Biochemist: The target is a pentapeptide repeat protein from Oscillatoriales: MKANGSKKSFFINLKGADLTNANLAGINLGKADLEHAIFEGANLQDADFSQVRNLRVSQIKQAVNWQSARYHQSLQQELGIANY

The starting binder is a nanobody, numbered sequentially along its chain: QVQLVESGGGSVQAGGSLRLSCAASGNVSNIQIIGWFRQAPGKEREGVAALIKNIDLAYYADSVKGRFTVSLDNAKNTVYLQMNSLKPEDTALYYCAATVSGPRGGSSPSGYDEYWGQGTQVTVSA

This is the structural model for those sequences.
């Protein structure tokens, strides 16, 4: 059975986006696609990435304050952080 | 609460240009992302271009790269979509949309609310 009853959402494609040194504190990007987005030096303090797509550990660890952001459960396990 | 009003749609021949405007009003200081979506007859709505306001980063769908430019006038809280080299397949209802974070507008699991305009029609004839 396919699960196809999801809510409408604002989708933006941020594949390959250059977010170097961006101040993303408190941002919520919804279900944005972040494949290959560059987070070097970006401030992720309290950001909400719990619904984003294709975000990987290697991207996150290039940022600052990344430990305080929210992530999808599988990504939290990969990052080794508590689920709050 | 945010209100979004689109304008600038119309009919144009292929190869022509149009400039869409989206004026944002209300609680606009909390807008994080603002951009353009379109829906052609019989198709699903797709993202066209968007801005992340605090860093002026623009995104474009592959189908419009090099032809469309999104920009922001912070003083007027107005985002523009300059559409050049228009093709019949660009014919669609174009929507402005924005995301807002914060307590007003609900504390959804995602932590943001979405606001949509009513849309403005763009028709490109061959």
């Amino acid at each position: 059975m396919k699960a196809n009853g999801s809510k409408k959402s604002f989708f933006i494609n941020l594949k390959g986006a250059d977010l170097t040194n961006a101040n993303l504190a408190g941002i919520n990007l919804g279900k944005a696609d972040l494949e290959h987005a560059i987070f070097e030096g970006a401030n992720l303090q309290d950001a909400d990435f719990s619904q984003v797509r294709n975000l990987r550990v290697s991207q996150i660890k290039q940022a600052v304050n990344w430990q305080s952001a929210r992530y999808h459960q599988s990504l939290q396990q990969e990052l080794g952080i508590a689920n709050y | 609460q945010v209100q979004l009003v689109e304008s600038g749609g119309g009919s144009v021949q292929a190869g022509g240009s149009l400039r869409l405007s989206c004026a944002a009003s209300g609680n606009v200081s909390n807008i994080q992302i603002i951009g353009w979506f379109r829906q052609a007859p019989g198709k699903e709505r797709e993202g066209v271009a968007a801005l992340i306001k605090n860093i002026d980063l623009a995104y474009y769908a592959d189908s419009v790269k090099g032809r469309f430019t999104v920009s922001l006038d912070n003083a007027k809280n107005t985002v523009y979509l300059q559409m050049n080299s228009l093709k019949p397949e660009d014919t669609a209802l174009y929507y402005c949309a924005a995301t807002v974070s914060g307590p007003r507008g609900g504390s959804s699991p995602s932590g943001y609310d979405e606001y949509w305009g009513q849309g403005t029609q763009v028709t490109v004839s061959a």

Where does it sit?

Structural biologist: On target loops, against hydrophobic F10, F11, I12 and L14 and the backbone around N23 and N28. Every structure and binding verdict here comes from computation, not measurement.

Biochemist: What happens with N to D at position 54 and A to K at position 98?

Structural biologist: The design ranks worse. In CDR2, N54 hydrogen-bonds to the target's N23 backbone, while CDR3's A98 grazes target F10. The mutant cannot be placed reliably, so its contacts offer no explanation.

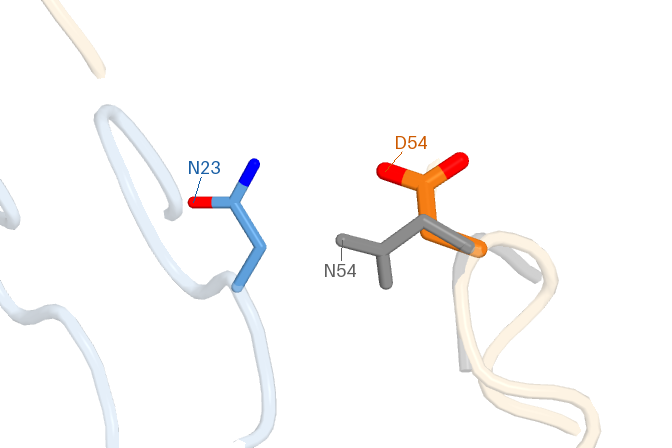
N to D at position 54, overlaid on the earlier pose near target N23, with the old side chain gray, the new orange and the target blue. Only one of the repeated predictions is pictured each time, with dashes for its possible hydrogen bonds; some don't hold up in repeat predictions, and the text doesn't count them.

Biochemist: And S to I at position 110?

Structural biologist: It ranks about the same, so the start remains our baseline. This CDR3 residue trades a backbone hydrogen bond with target N28 for packing against target Q51. Binder G111 takes over the bond, perhaps compensating.

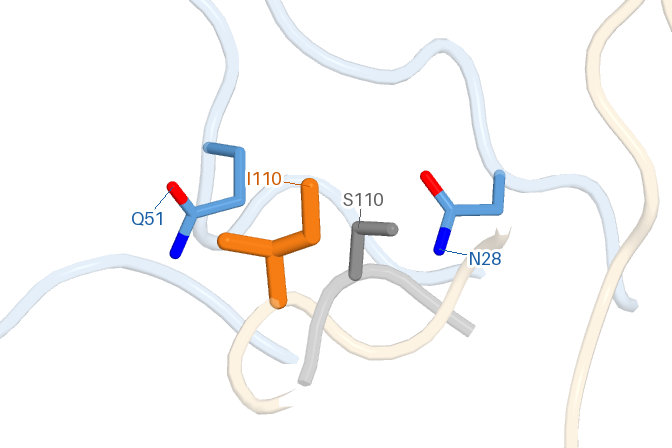
S to I at position 110, with target N28 and Q51.

Biochemist: N to K at position 54, with P to Y at position 109?

Structural biologist: Predicted affinity increases, making this the baseline. K54 lies against target N23 and A25 in place of the old hydrogen bond, and binder I52 reaches target L29. P109 skims target Q51, whereas Y109 has no stable partner. That suggests lysine matters more, though neither mutation is isolated.

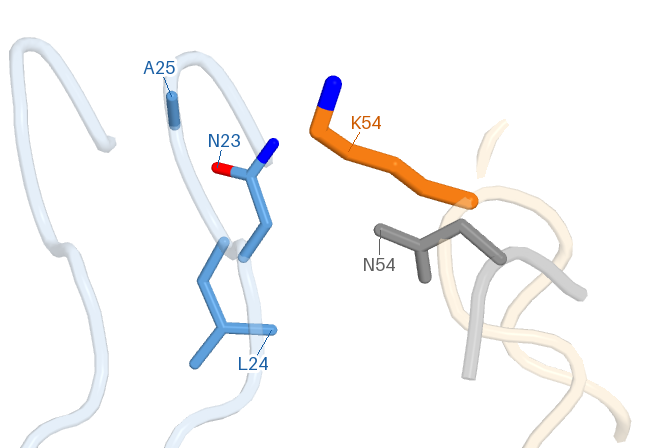
N to K at position 54, with target N23, L24 and A25.

Biochemist: Q to D at position 32, L to K at position 57 and S to K at position 110?

Structural biologist: This ranks better, and all three carry forward. In CDR1, D32 keeps the bond to target N28's backbone and adds packing against I27. K57 turns a glancing contact into a hydrogen bond with target D18's backbone, which binder Y59 now bonds too. Position 110 stays unengaged, and some packing elsewhere is lost. Credit belongs to the group.

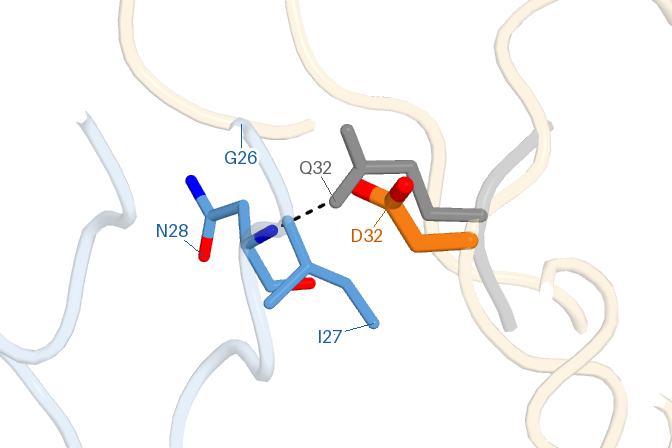
Q to D at position 32, with target G26, I27 and N28.

Biochemist: What about Y to L at position 59?

Structural biologist: Predicted affinity decreases. This CDR2 tyrosine covers target L14 and A17 and bonds to the D18 backbone. Leucine retains only L14, probably lacking the ring's reach.

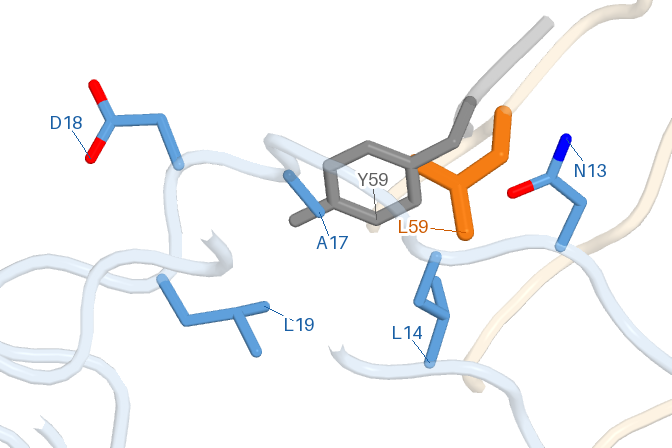
Y to L at position 59, with target L14, A17 and D18.

Biochemist: A to W at position 97?

Structural biologist: It ranks worse. Alanine at the base of CDR3 rests against target F10; tryptophan meets I12 instead. The binder shifts, losing its Y59 hydrogen bond and T99's contact with target F10. The bulky indole seems hard to accommodate.

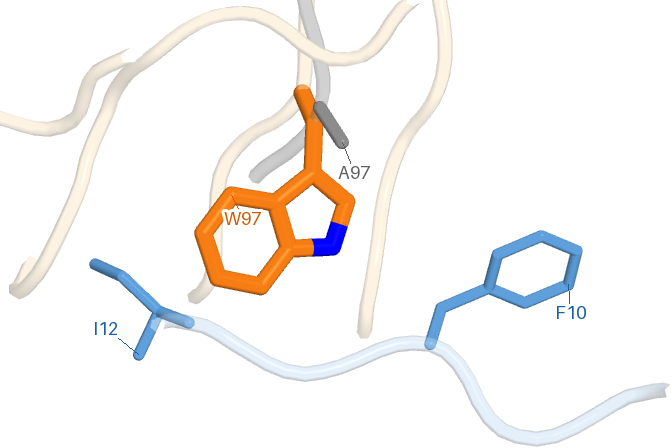
A to W at position 97, with target F10 and I12.

Biochemist: How does R to K at position 104 fare?

Structural biologist: The ranking hardly moves, so arginine stays. It touches target D46 and bonds to its backbone, while lysine bonds to target G26's backbone. One CDR3 contact may simply replace another.

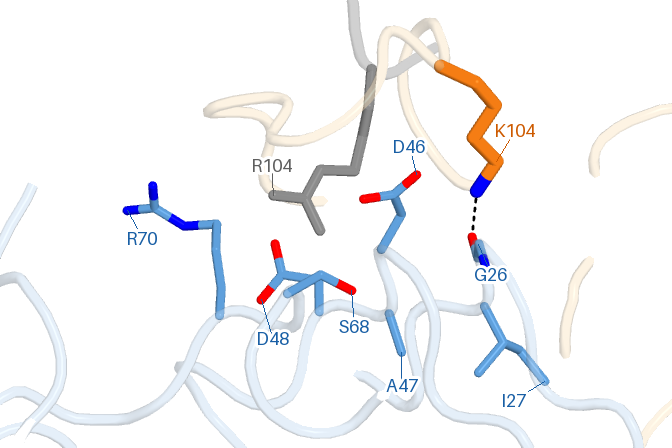
R to K at position 104, with target G26 and D46.

Biochemist: D to S at position 32, plus E to S at position 114?

Structural biologist: The pair ranks worse. S32 keeps the bond to target N28 but loses packing. CDR3's E114 lies against target F10, whereas serine finds no lasting contact. The binder moves, and its A97 and T99 also leave F10. Either mutation could contribute.

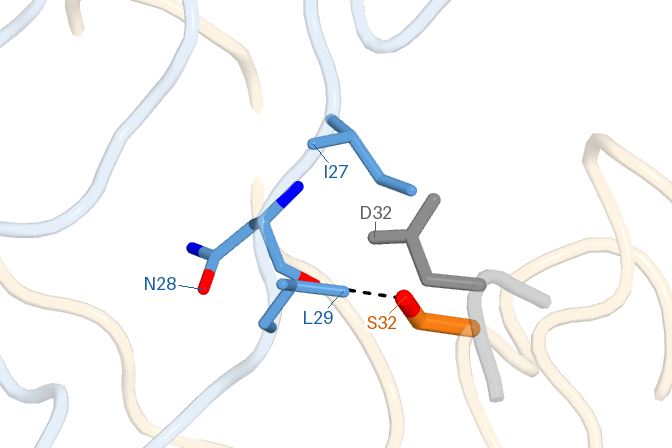
D to S at position 32, with target I27, N28 and L29.

Biochemist: I to E at position 33 and Y to H at position 112?

Structural biologist: Predicted affinity decreases sharply, and no reliable pose emerges. I33 nestles against target I12 and L29, and Y112 against target N28, G30 and Q51. Burying a charge among hydrophobic side chains is a plausible cost, though histidine's share is unknown.

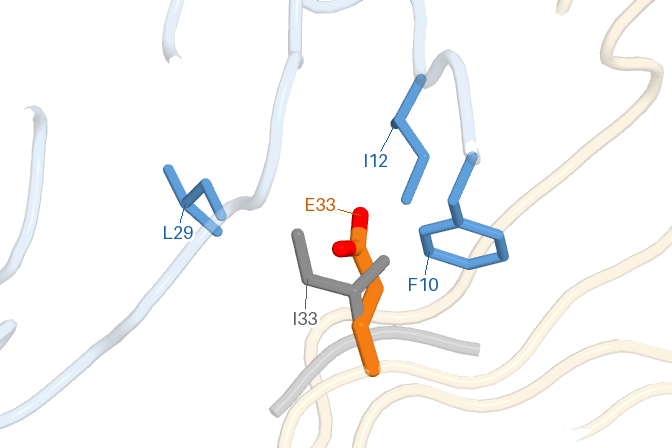
I to E at position 33, with target F10, I12 and L29.

Biochemist: D to Q at position 32, K to Y at position 54 and Y to W at position 59?

Structural biologist: That ranks far worse. The baseline residues bond to the target backbone at N28, A25 and D18, respectively. Two enlarged CDR2 side chains might crowd the interface, but without a dependable pose that is conjecture.

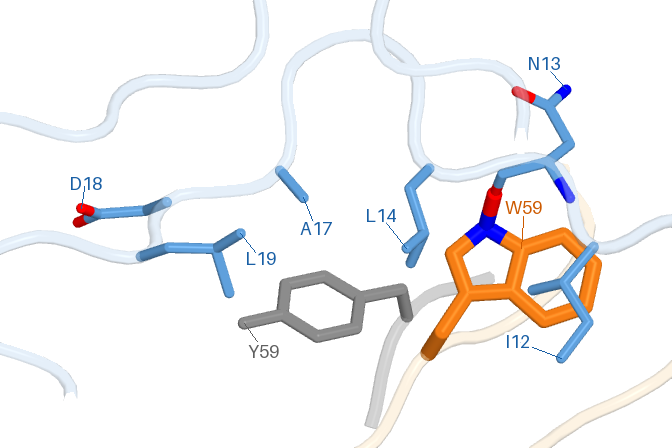
Y to W at position 59, with target L14, A17 and D18.

Biochemist: E to T at position 114, alone?

Structural biologist: It ranks worse. Threonine gives up glutamate's contact with target F10, and the pose changes. Binder R45 reaches F10, but A97 and T99 leave it, and binder F37 loses target F11. Glutamate may help seat this whole patch.

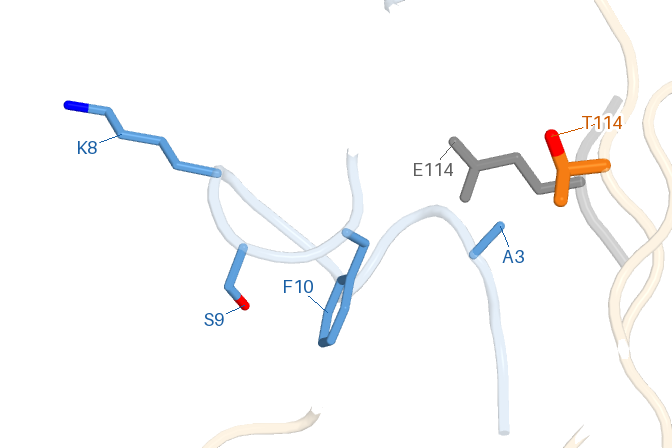
E to T at position 114, with target K8, S9 and F10.

Biochemist: I to V at position 33, K to L at position 57 and Y to F at position 112?

Structural biologist: Predicted affinity decreases. V33 exchanges target I12 for F10, L57 loses the bond to target D18, and F112 retains only target Q51. The binder shifts and loses its Y59 bond too. These effects cannot be separated.

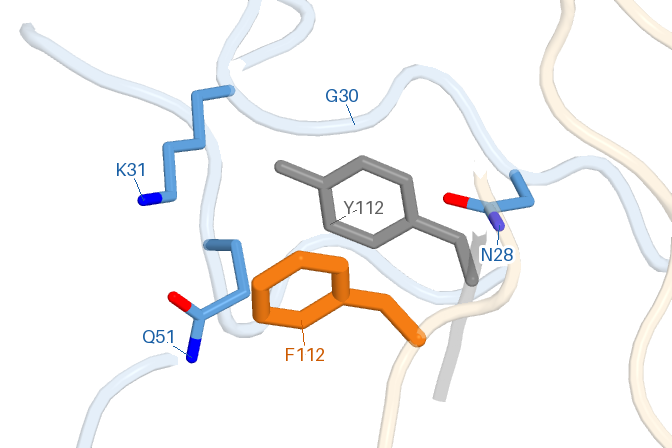
Y to F at position 112, with target N28, G30 and Q51.

Biochemist: And Y to A at position 112?

Structural biologist: Predicted affinity is essentially unchanged, and the baseline stands. Packing against target N28, G30 and Q51 gives way to a bond from alanine's backbone to Q51. The ring appears dispensable.

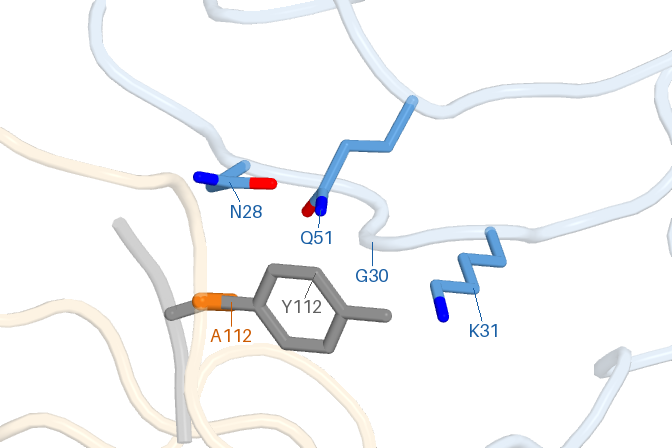
Y to A at position 112, with target N28, G30 and Q51.

Biochemist: E to R at position 114?

Structural biologist: This design ranks worse. Arginine finds no consistent partner, and binder A97 and T99 again leave target F10 as the pose shifts, despite new bonds to target N28. Length alone apparently cannot replace glutamate.

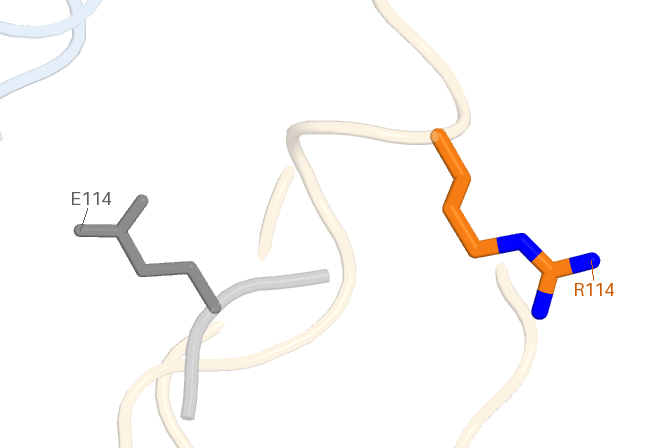
E to R at position 114, with the old binder overlaid on the new pose.

Biochemist: I to T at position 55?

Structural biologist: Predicted affinity decreases steeply. This CDR2 isoleucine presses against target A22 and L24, which threonine only brushes. Binder K54 also loses target N23. A smaller, polar side chain probably covers this hydrophobic patch poorly.

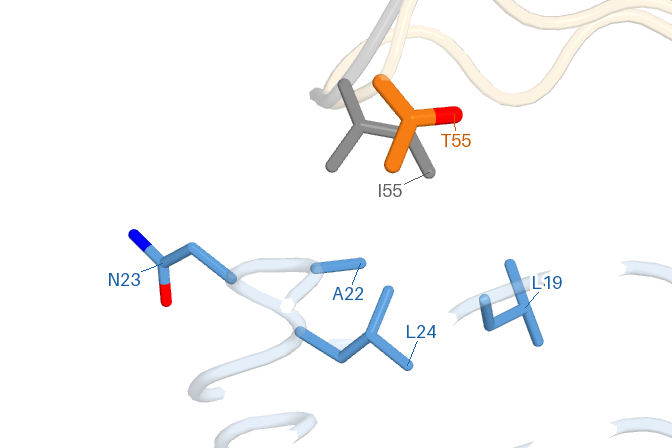
I to T at position 55, with target A22 and L24.

Biochemist: T to V at position 99?

Structural biologist: It ranks better and becomes the baseline. Threonine contacts target F10, while valine lightly touches I12, N28, L29 and G30. Binder Y112 gains target K31, and binder K57 loses its hydrogen bond. Replacing a hydroxyl with a methyl may suit these partly nonpolar surroundings, but the contacts don't clearly explain the gain.

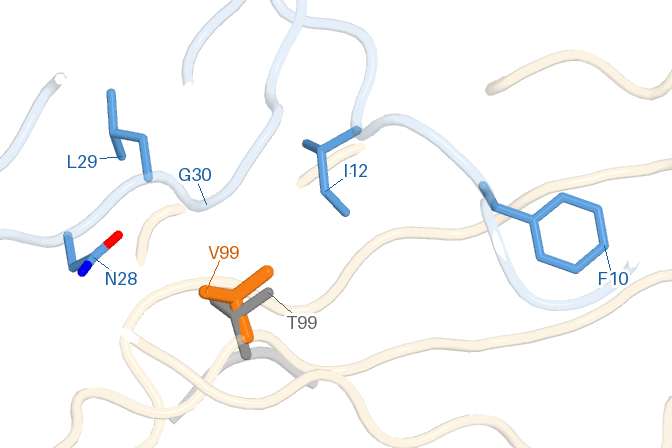
T to V at position 99, with target F10, I12 and L29.

Biochemist: D to Q at position 32, by itself?

Structural biologist: Predicted affinity increases, so the original glutamine is restored. Both residues touch target N28 and bond to its backbone, and glutamine loses the I27 packing. Removing the charge may help. The earlier triple mutation may have improved despite its aspartate.

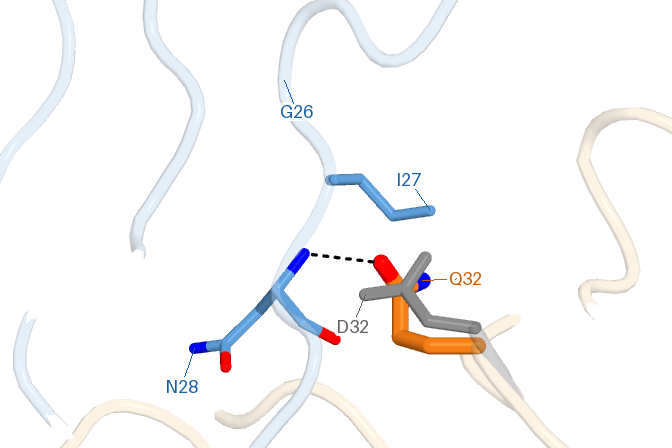
D to Q at position 32, with target G26, I27 and N28.

Biochemist: G to V at position 35, Y to F at position 59 and A to Y at position 97?

Structural biologist: It ranks roughly level and isn't kept. V35 tightens a faint contact with target I12, and Y97 moves there from F10, while binder F37 loses target F11 and I12. F59 keeps most of tyrosine's packing without its hydrogen bond. Gains and losses may cancel.

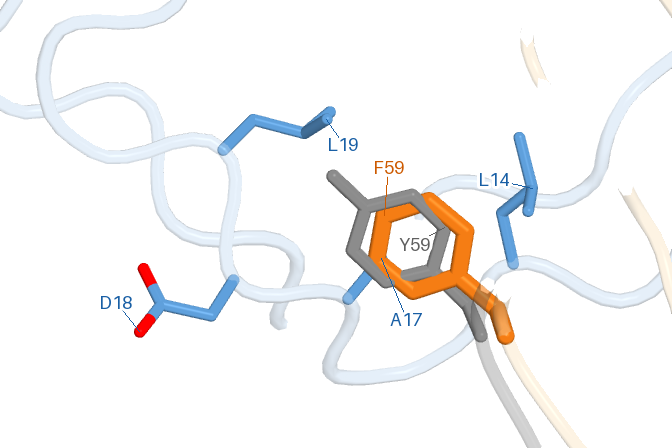
Y to F at position 59, with target L14, A17, D18 and L19.

Biochemist: G to R at position 111, Y to V at position 112 and E to G at position 114?

Structural biologist: Together they rank worse. R111 loses the backbone bond to target N28, V112 loses target Q51, and G114 scarcely reaches target F10. This fits the other replacements of E114, without isolating it.

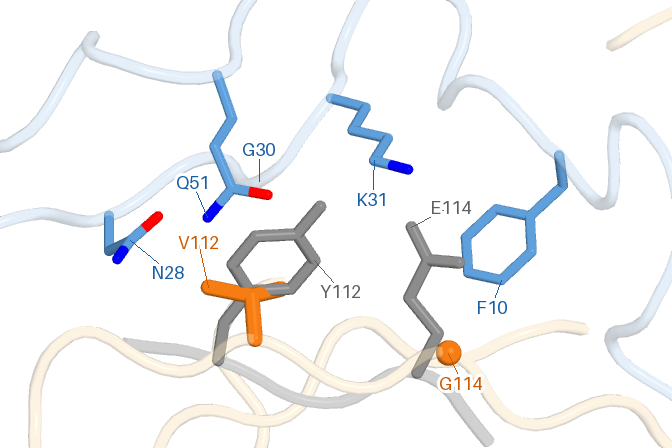
Y to V at position 112 and E to G at position 114, with target F10, N28, G30 and Q51.

Biochemist: Which design is best overall?

Structural biologist: The one carrying K54, K57, V99, Y109 and K110, which ranks far better than the start: QVQLVESGGGSVQAGGSLRLSCAASGNVSNIQIIGWFRQAPGKEREGVAALIKKIDKAYYADSVKGRFTVSLDNAKNTVYLQMNSLKPEDTALYYCAAVVSGPRGGSSYKGYDEYWGQGTQVTVSA

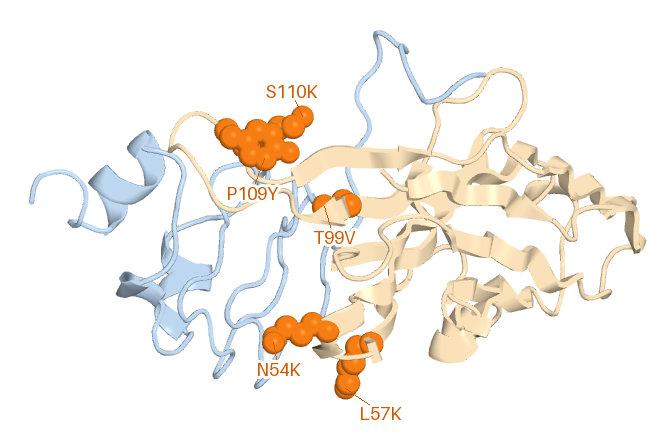
The final complex, with the target pale blue, the binder pale orange and side chains differing from the start as orange spheres.

Biochemist: So what does this target want?

Structural biologist: The predictions favor hydrophobic cover bordered by hydrogen bonds to the target backbone. Binder I55 covers target L24, binder I33 meets target I12 and L29, and binder F37, A97, E114 and W116 surround target F10. They also favor neutral glutamine at 32, valine at 99, glutamate at 114 and a tyrosine-sized ring at 59. Lysine at 54 is supported only in combination, while position 112 tolerates alanine. They argue against threonine at 55, leucine at 59, tryptophan at 97, replacing E114 and, less certainly, a charge at 33.